# Designing a minibinder for RecX

The target is the regulatory protein RecX from Chromatiaceae.

Target sequence: MDATADIKRRAIKLLSTREHSRSELARKLLARNYPIELVNPVLDELEQSELLNEVRMIETYVAERLERGFGPKRIRAELQAKGLSDAQIDPYLSITDEQLSAQIQLVHDRRFGAGSKNNRQTLAKRARFLEYRGFPSSLIQRFLDMDS

Starting binder: SKETRERLEKIVEQLLKEAESKVPEVGEDREDYRHILKLIKERQKKLQGGGKPNDEQDYRQIIIIIELLKLLIAEAERARRRNRDHDRDRDRD

Computed backbone of the complex, before any changes:
């Protein structure tokens, strides 16, 4: 049937641009009015061949977003929006407070400069930026010394 | 490692050359193939520009995209064969 070939062809083109979750790819194919009964077998085939792979998608996404200076709260929200469960995400976001504090330092200094940590005039702006990036509020407050 | 990265780079170059040789010179799907090839080459160029921490993972991602391109070419050829066979059967009454 030509419809199944069209679905597979479209799925391949989508995956060639980036990794997808199964749910995300299914949603895009359903939006093109392909019936779910034909979509699911195509996605099963692609998963069996590991061309569609949610573990690889999560690992790649987390690594890339951390490198770009995003924190775990933001990364989790983004992955949840792609239809992934917390059970799937949790193993790939186990980052220690020490590692996150080092990341906060790097991200903060990249944006504001290394000498700006104690500038009270910009404190709220710097905190909001780090919160927007998805770092835990307790670590941001500790980093910016907001309790002193 | 540097050795693993260099090995993956050579594998990518060989796989890409092989996949390019299978791309049809003409056909309505030609623009799709060219687009995917462009994406592969852009990713290769970024890796040549500097040592990112995850270069090995990036090369492995390029290999996956090359495999997707090869599958796309193969599926298009299967669809063309089915259409030719269908047209011949309609004419045989």
């Amino acid at each position: 049937m030509d419809a199944t070939a069209d679905i597979k062809r479209r799925a391949i083109k989508l995956l060639s641009t980036r990794e997808h979750s199964r749910s995300e790819l299914a949603r895009k194919l359903l939006a093109r009015n392909y019936p779910i009964e034909l979509v699911n077998p195509v996605l099963d085939e692609l998963e069996q061949s590991e061309l569609l792979n949610e573990v690889r998608m999560i690992e790649t996404y987390v690594a890339e977003r951390l490198e770009r200076g995003f924190g775990p709260k933001r990364i989790r929200a983004e992955l949840q929006a792609k239809g992934l469960s917390d059970a799937q995400i949790d193993p790939y976001l186990s980052i220690t407070d020490e590692q996150l504090s080092a990341q906060i330092q790097l991200v903060h200094d990249r944006r504001f400069g290394a000498g700006s940590k104690n500038n009270r005039q910009t404190l709220a702006k710097r905190a909001r930026f780090l919160e927007y990036r998805g770092f835990p509020s307790s670590l941001i407050q500790r980093f910016l010394d907001m309790d002193s | 490692s540097k050795e693993t990265r260099e090995r993956l780079e050579k594998i990518v170059e060989q796989l890409l050359k092989e996949a390019e040789s299978k791309v049809p010179e003409v056909g309505e799907d030609r623009e799709d193939y060219r687009h995917i090839l462009k994406l592969i080459k852009e990713r290769q160029k970024k890796l040549q520009g500097g040592g990112k921490p995850n270069d090995e993972q990036d090369y492995r991602q390029i290999i996956i995209i090359i495999e997707l391109l090869k599958l796309l070419i193969a599926e298009a050829e299967r669809a063309r064969r089915r259409n030719r066979d269908h047209d011949r059967d309609r004419d045989r009454d």

All structures and binding outcomes here come from computational prediction, not from measurement.

## The binder's third helix and its neighbours

Would R43Q/I64N/E75D likely compromise the starting binder's hold on the target?

Prediction: Yes, severely, and the candidate cannot be placed reliably. In the starting design, binder R43 on helix 2 hydrogen-bonds to the backbone of target T17. On helix 3, I64 rests against target R56, and E75 forms a salt bridge with target K8. All three contacts are altered at once, so no single replacement can be blamed.

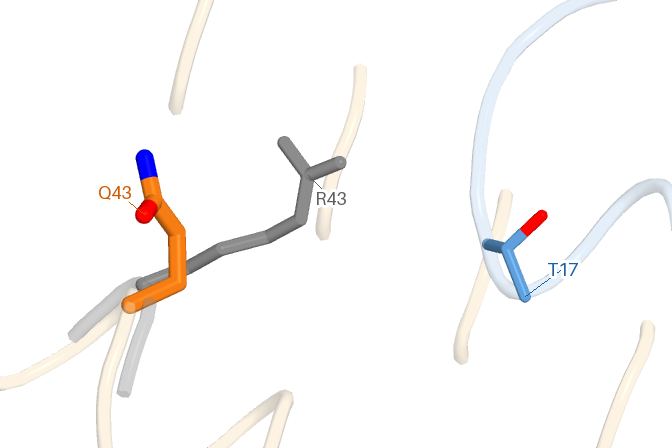
R43Q near target T17, with the old side chain gray, the new one orange and target residues blue. Only one of the repeated predictions is pictured each time, with dashes for its possible hydrogen bonds; only those that persist from model to model count as bonds in the text.

If L68M were made in helix 3, would you call the result a stronger or weaker binder?

Prediction: Neither; it is comparable, and the starting design remains the current lead. Leucine sits among target I12, L15 and L51, whereas methionine keeps only L51. The binder shifts, losing its contacts with target S16 and T17, while its H35 gains a hydrogen bond to target K13. A flexible hydrophobic chain seems tolerable here, perhaps because new contacts offset the losses.

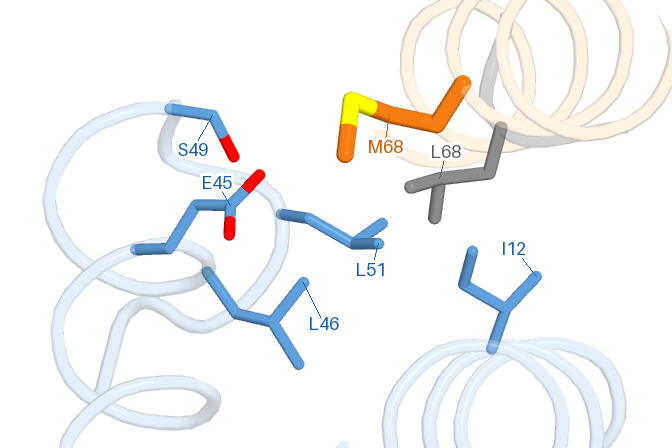
L68M with target I12, E45, L46, S49 and L51.

Does L72S, one turn further along, make the binder stick better?

Prediction: No, it makes binding worse. Leucine lies against target I12 and R9, which the small, polar serine hardly reaches. The binder again slides off target S16 and T17. New contacts from its Y33 and H35 apparently cannot make up for the missing hydrophobic bulk.

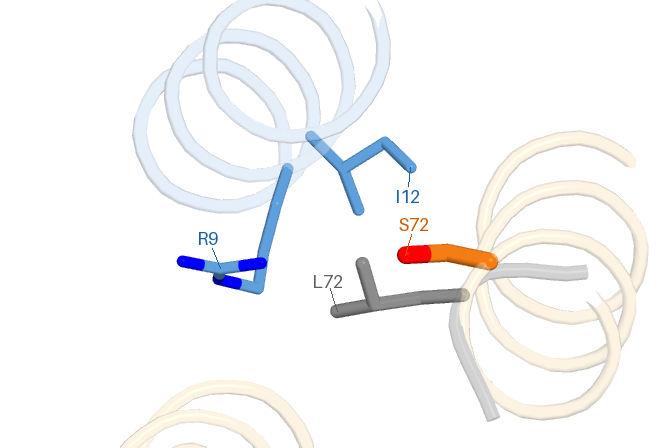
L72S with target R9 and I12.

Does L68I hurt binding?

Prediction: Yes, badly, leaving no dependable bound arrangement. Isoleucine is as large and oily as the leucine that meets target I12, L15 and L51, but it branches next to the backbone. Since methionine is tolerated, that early branch is the likely problem.

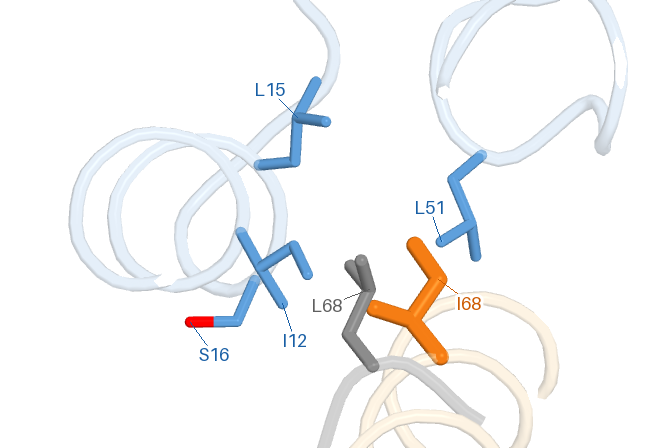
L68I with target I12, L15, S16 and L51.

Does R60N, early in helix 3, undermine what the current lead does well?

Prediction: No, it builds on it, and this candidate becomes the current lead. Neither arginine nor asparagine contacts the target consistently. Next door, binder Q61 moves its hydrogen bond from target E19 to T60, while binder R78 ends up near the similarly charged target K8. These contacts do not clearly explain the gain.

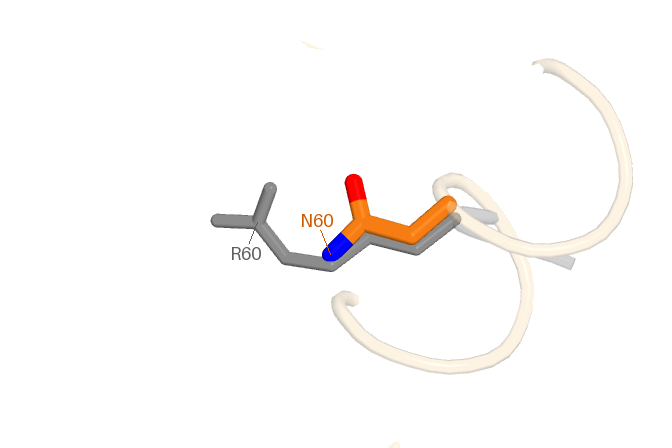
R60N, with no target residue close enough to show.

Is binding diminished in the E67D/E75R/R82Y variant?

Prediction: Yes, greatly, and its position on the target is uncertain. Along helix 3 of the current lead, E67 grazes target L51, E75 pairs with target K8, and R82 pairs with target D2. The candidate gives up both salt bridges and puts a positive charge where it would face K8. Repulsion is plausible, although the replacements are not tested separately.

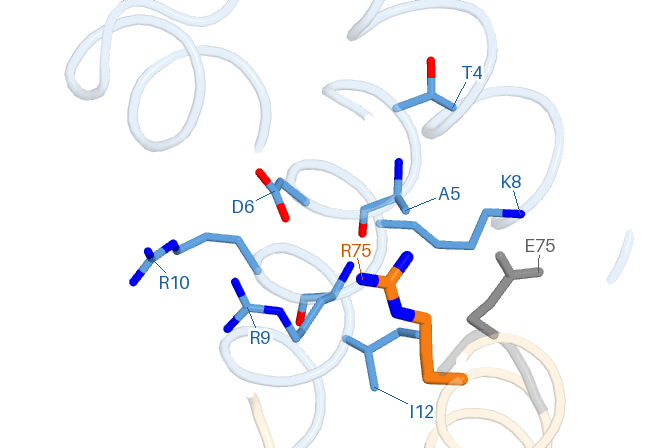
E75R with target residues including K8, R9 and I12.

Would I64E likely compromise the binder's hold?

Prediction: Yes, drastically, with no credible complex emerging. Binder I64 leans on target R56, so glutamate might look like a natural partner. But arginine also has a hydrocarbon stem, and the result suggests that this spot needs nonpolar contact more than an opposite charge.

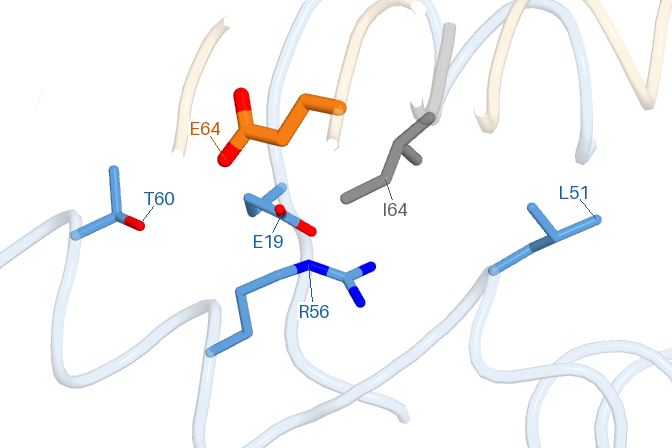
I64E with target E19, L51, R56 and T60.

## Around target K8, R9 and K13

Would D32L/E67K/E75D give a stronger or weaker binder?

Prediction: Stronger; all three replacements join R60N in the current lead. On helix 2, L32 trades aspartate's salt bridge with target K13 for contact with both R9 and K13, probably along their stems. K67 settles against target L51, which glutamate only brushed. The shorter D75 keeps the salt bridge to target K8 and no longer sits near the negative target E45. Binder H35 also gains contact with K13, while binder L39 leaves target T17. The credit cannot be divided among the three.

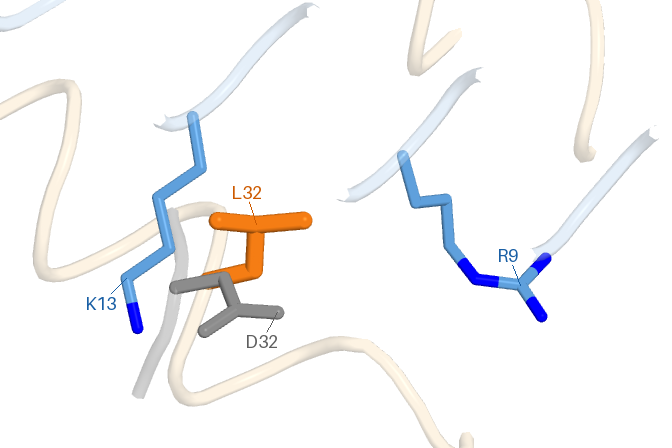
D32L with target R9 and K13.

Does D29E, in the loop before helix 2, make the binder stick better?

Prediction: No, binding stays roughly where it was, and D29 is kept. Both acids form a salt bridge with target R9. The longer glutamate adds some surface contact, but charge seems to matter more than reach.

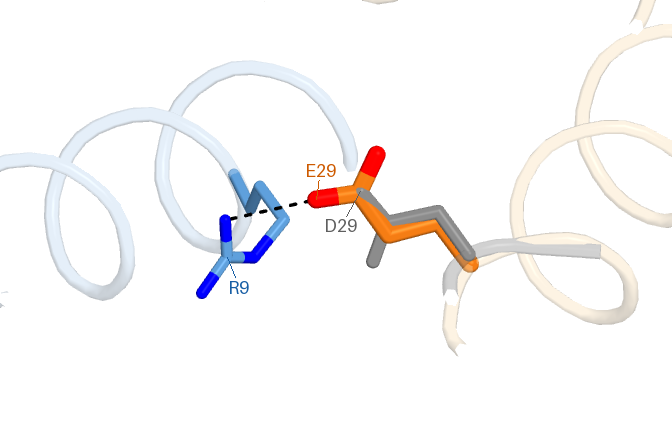
D29E with target R9.

Does H35E/I40L/I64V hurt binding?

Prediction: Yes, heavily, and no trustworthy placement is found. The replacements put an acid where binder H35 meets target K13, reshape a helix 2 residue with no lasting target contact, and shorten the side chain against target R56. This candidate alone cannot say which matters.

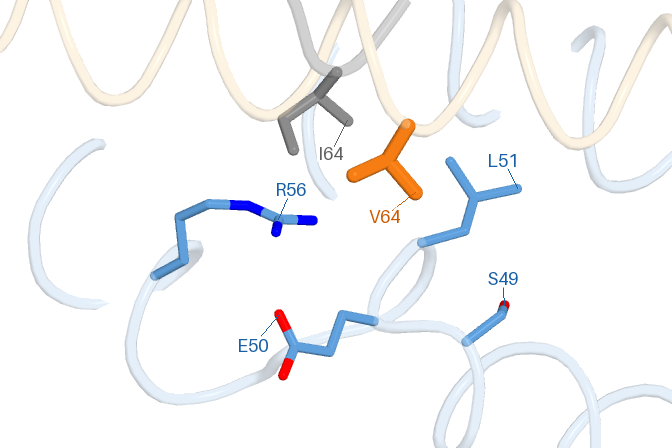
I64V with target S49, E50, L51 and R56.

## The flank near target R56 and T60

Does Q57L undermine what the current lead does well?

Prediction: No, it keeps pace, though it is not adopted. Near the start of helix 3, glutamine rests on target T60, while leucine only skims target E59 and A63. That particular contact with T60 appears dispensable.

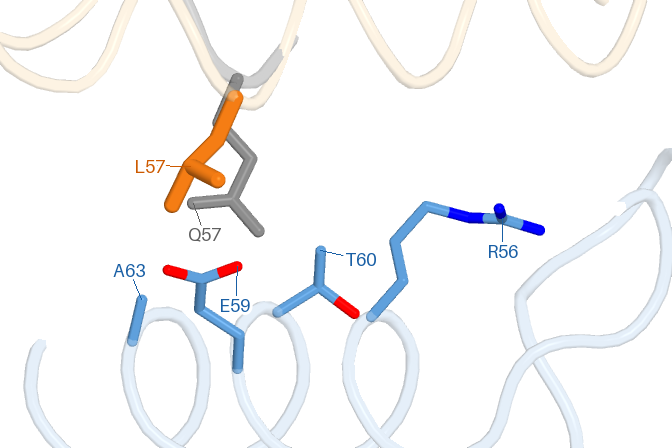
Q57L with target R56, E59, T60 and A63.

Is binding diminished in the K10A/K52N/I64V variant?

Prediction: No, it is about level, and the current lead stands. Binder positions 10, in helix 1, and 52, in a loop, make no regular target contact before or after. V64 still meets target R56, so a smaller nonpolar residue can apparently serve. This makes valine unlikely to be the sole cause of the H35E/I40L/I64V result.

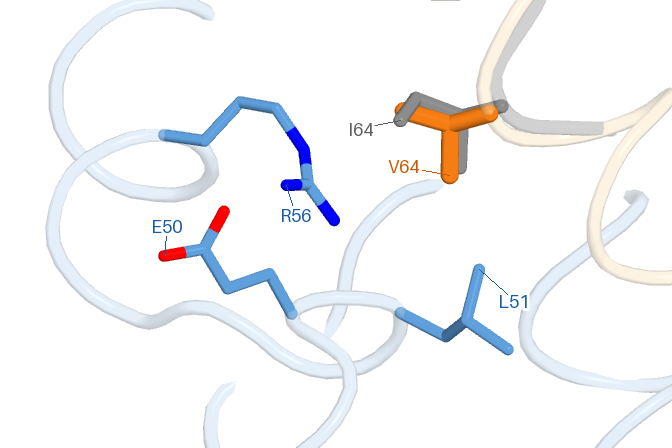
I64V with target E50, L51 and R56.

Would I40L on its own likely compromise the binder's hold?

Prediction: Yes, it weakens it. Neither residue engages the target steadily, yet binder H35 loses its contact with target K13. The effect is presumably indirect, perhaps through how helix 2 sits within the binder. The drop is smaller than for H35E/I40L/I64V, so it may explain only part of that result.

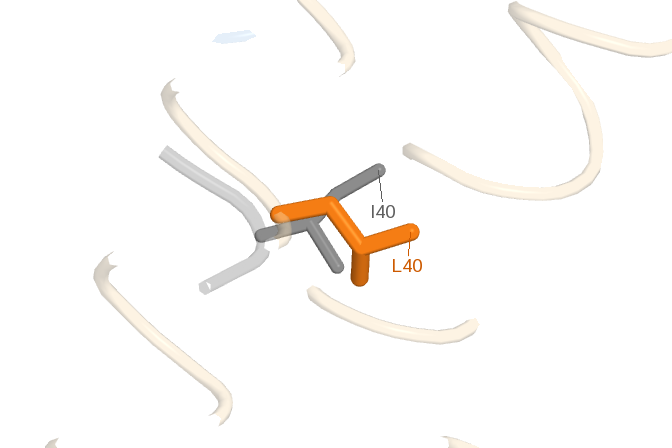
I40L, with no target residue within the view.

Would G50K give a stronger or weaker binder?

Prediction: Neither, and glycine stays. This position in the loop between helices 2 and 3 has no sustained target contact with either residue, which probably leaves room for a long, charged side chain.

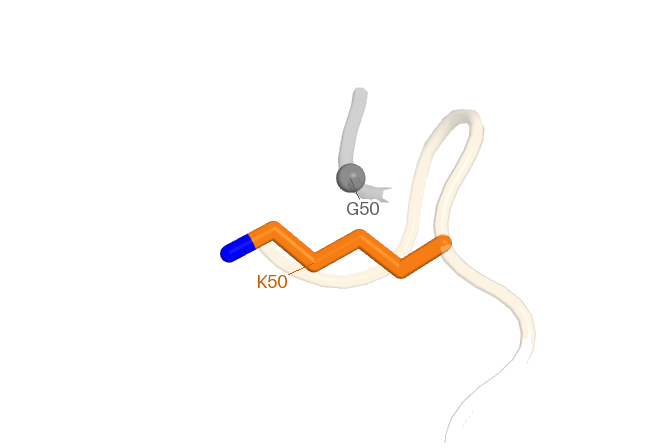
G50K, with no target residue near enough to draw.

## The target's basic helix and the binder's periphery

Does L72W make the binder stick better?

Prediction: No, it makes binding far worse, and the complex cannot be modelled with confidence. Tryptophan probably overfills the space that leucine occupies against target R9 and I12. Taken with L72S, this points to a site for a medium-sized hydrophobic residue.

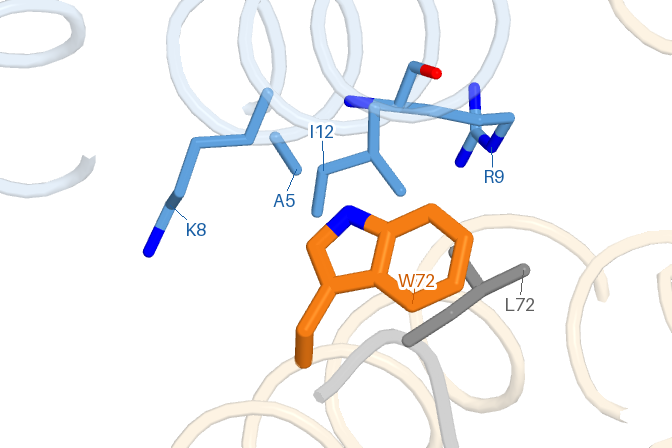
L72W with target A5, K8, R9 and I12.

Does L32K/H35E/D75E hurt binding?

Prediction: Yes, a great deal. Binder K32 brings a positive charge beside target R9 and loses leucine's contact with K13. Binder E35 does gain a salt bridge with K13, but E75 loses the one aspartate made with target K8. The whole binder shifts, giving up contacts with target S16, T17 and R56. Repulsion at position 32 may contribute, but no replacement is isolated, and glutamate at 75 pairs with K8 in earlier leads.

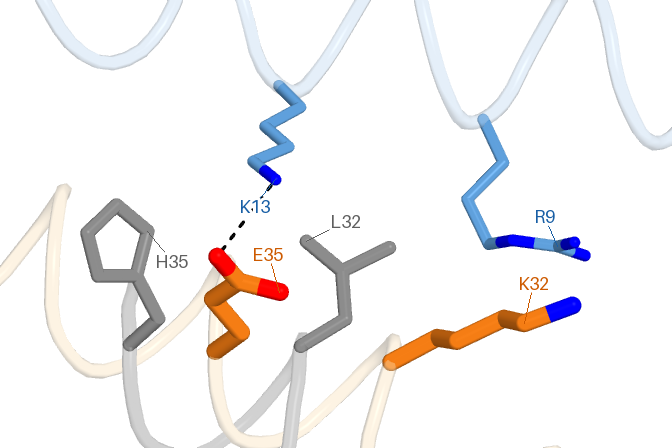
L32K and H35E with target R9 and K13.

Does E56R undermine what the current lead does well?

Prediction: No, it keeps pace without displacing it. Binder position 56, early in helix 3, forms no persistent target contact with either charge, which may be why the reversal matters so little.

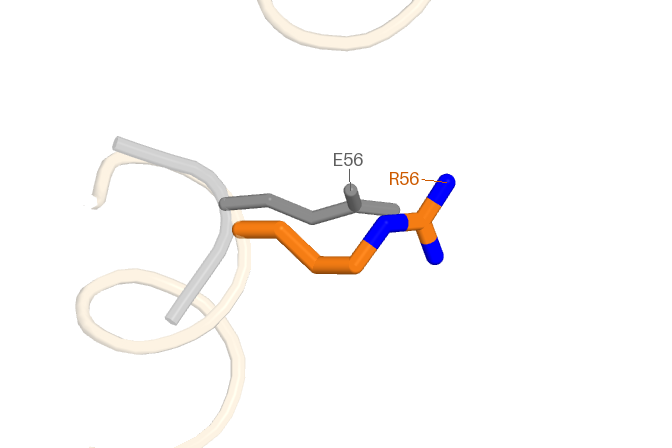
E56R, with no target residue in range.

## The interface as a whole

The best design overall is D32L/R60N/E67K/E75D. It is predicted to bind better than the starting design, with a confidently modelled interface.

Final sequence: SKETRERLEKIVEQLLKEAESKVPEVGEDRELYRHILKLIKERQKKLQGGGKPNDEQDYNQIIIIIKLLKLLIADAERARRRNRDHDRDRDRD

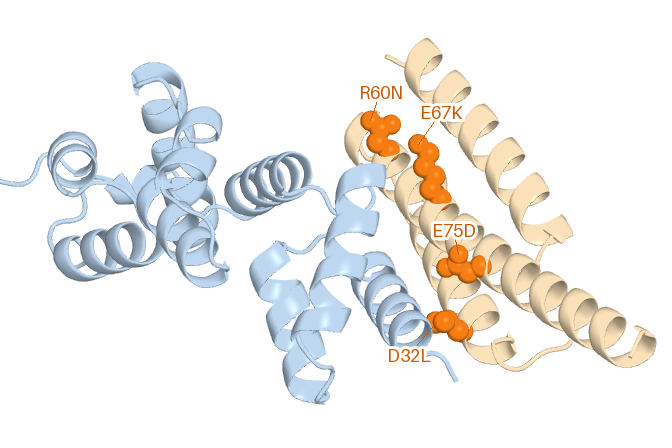
The final complex, with the target pale blue, the binder pale orange and the side chains that differ from the start shown as orange spheres.

The predictions favor a hydrophobic stripe on binder helix 3, with L68, L71 and L72 covering target I12 and nearby L15 and L51. Position 68 takes leucine or methionine, and 72 does best with leucine among the residues tried. Position 64 suits isoleucine or valine against target R56. Beside this stripe, binder I36, L39 and I65 surround target S16, and R43 bonds to the backbone of target T17.

Along the target's basic helix, the favored design places acids at 29 and 75 to pair with R9 and K8, with L32 and H35 lying against K13. It also carries K67 against target L51, and N60, whose predicted benefit is unexplained. Binder positions 10, 50, 52, 56 and 57 appear tolerant.

The predictions argue against isoleucine at 68, serine or tryptophan at 72, glutamate at 64 and leucine at 40. Positive charges at 32 or 75 and glutamate at 35 are also suspect, though they appear only in combinations.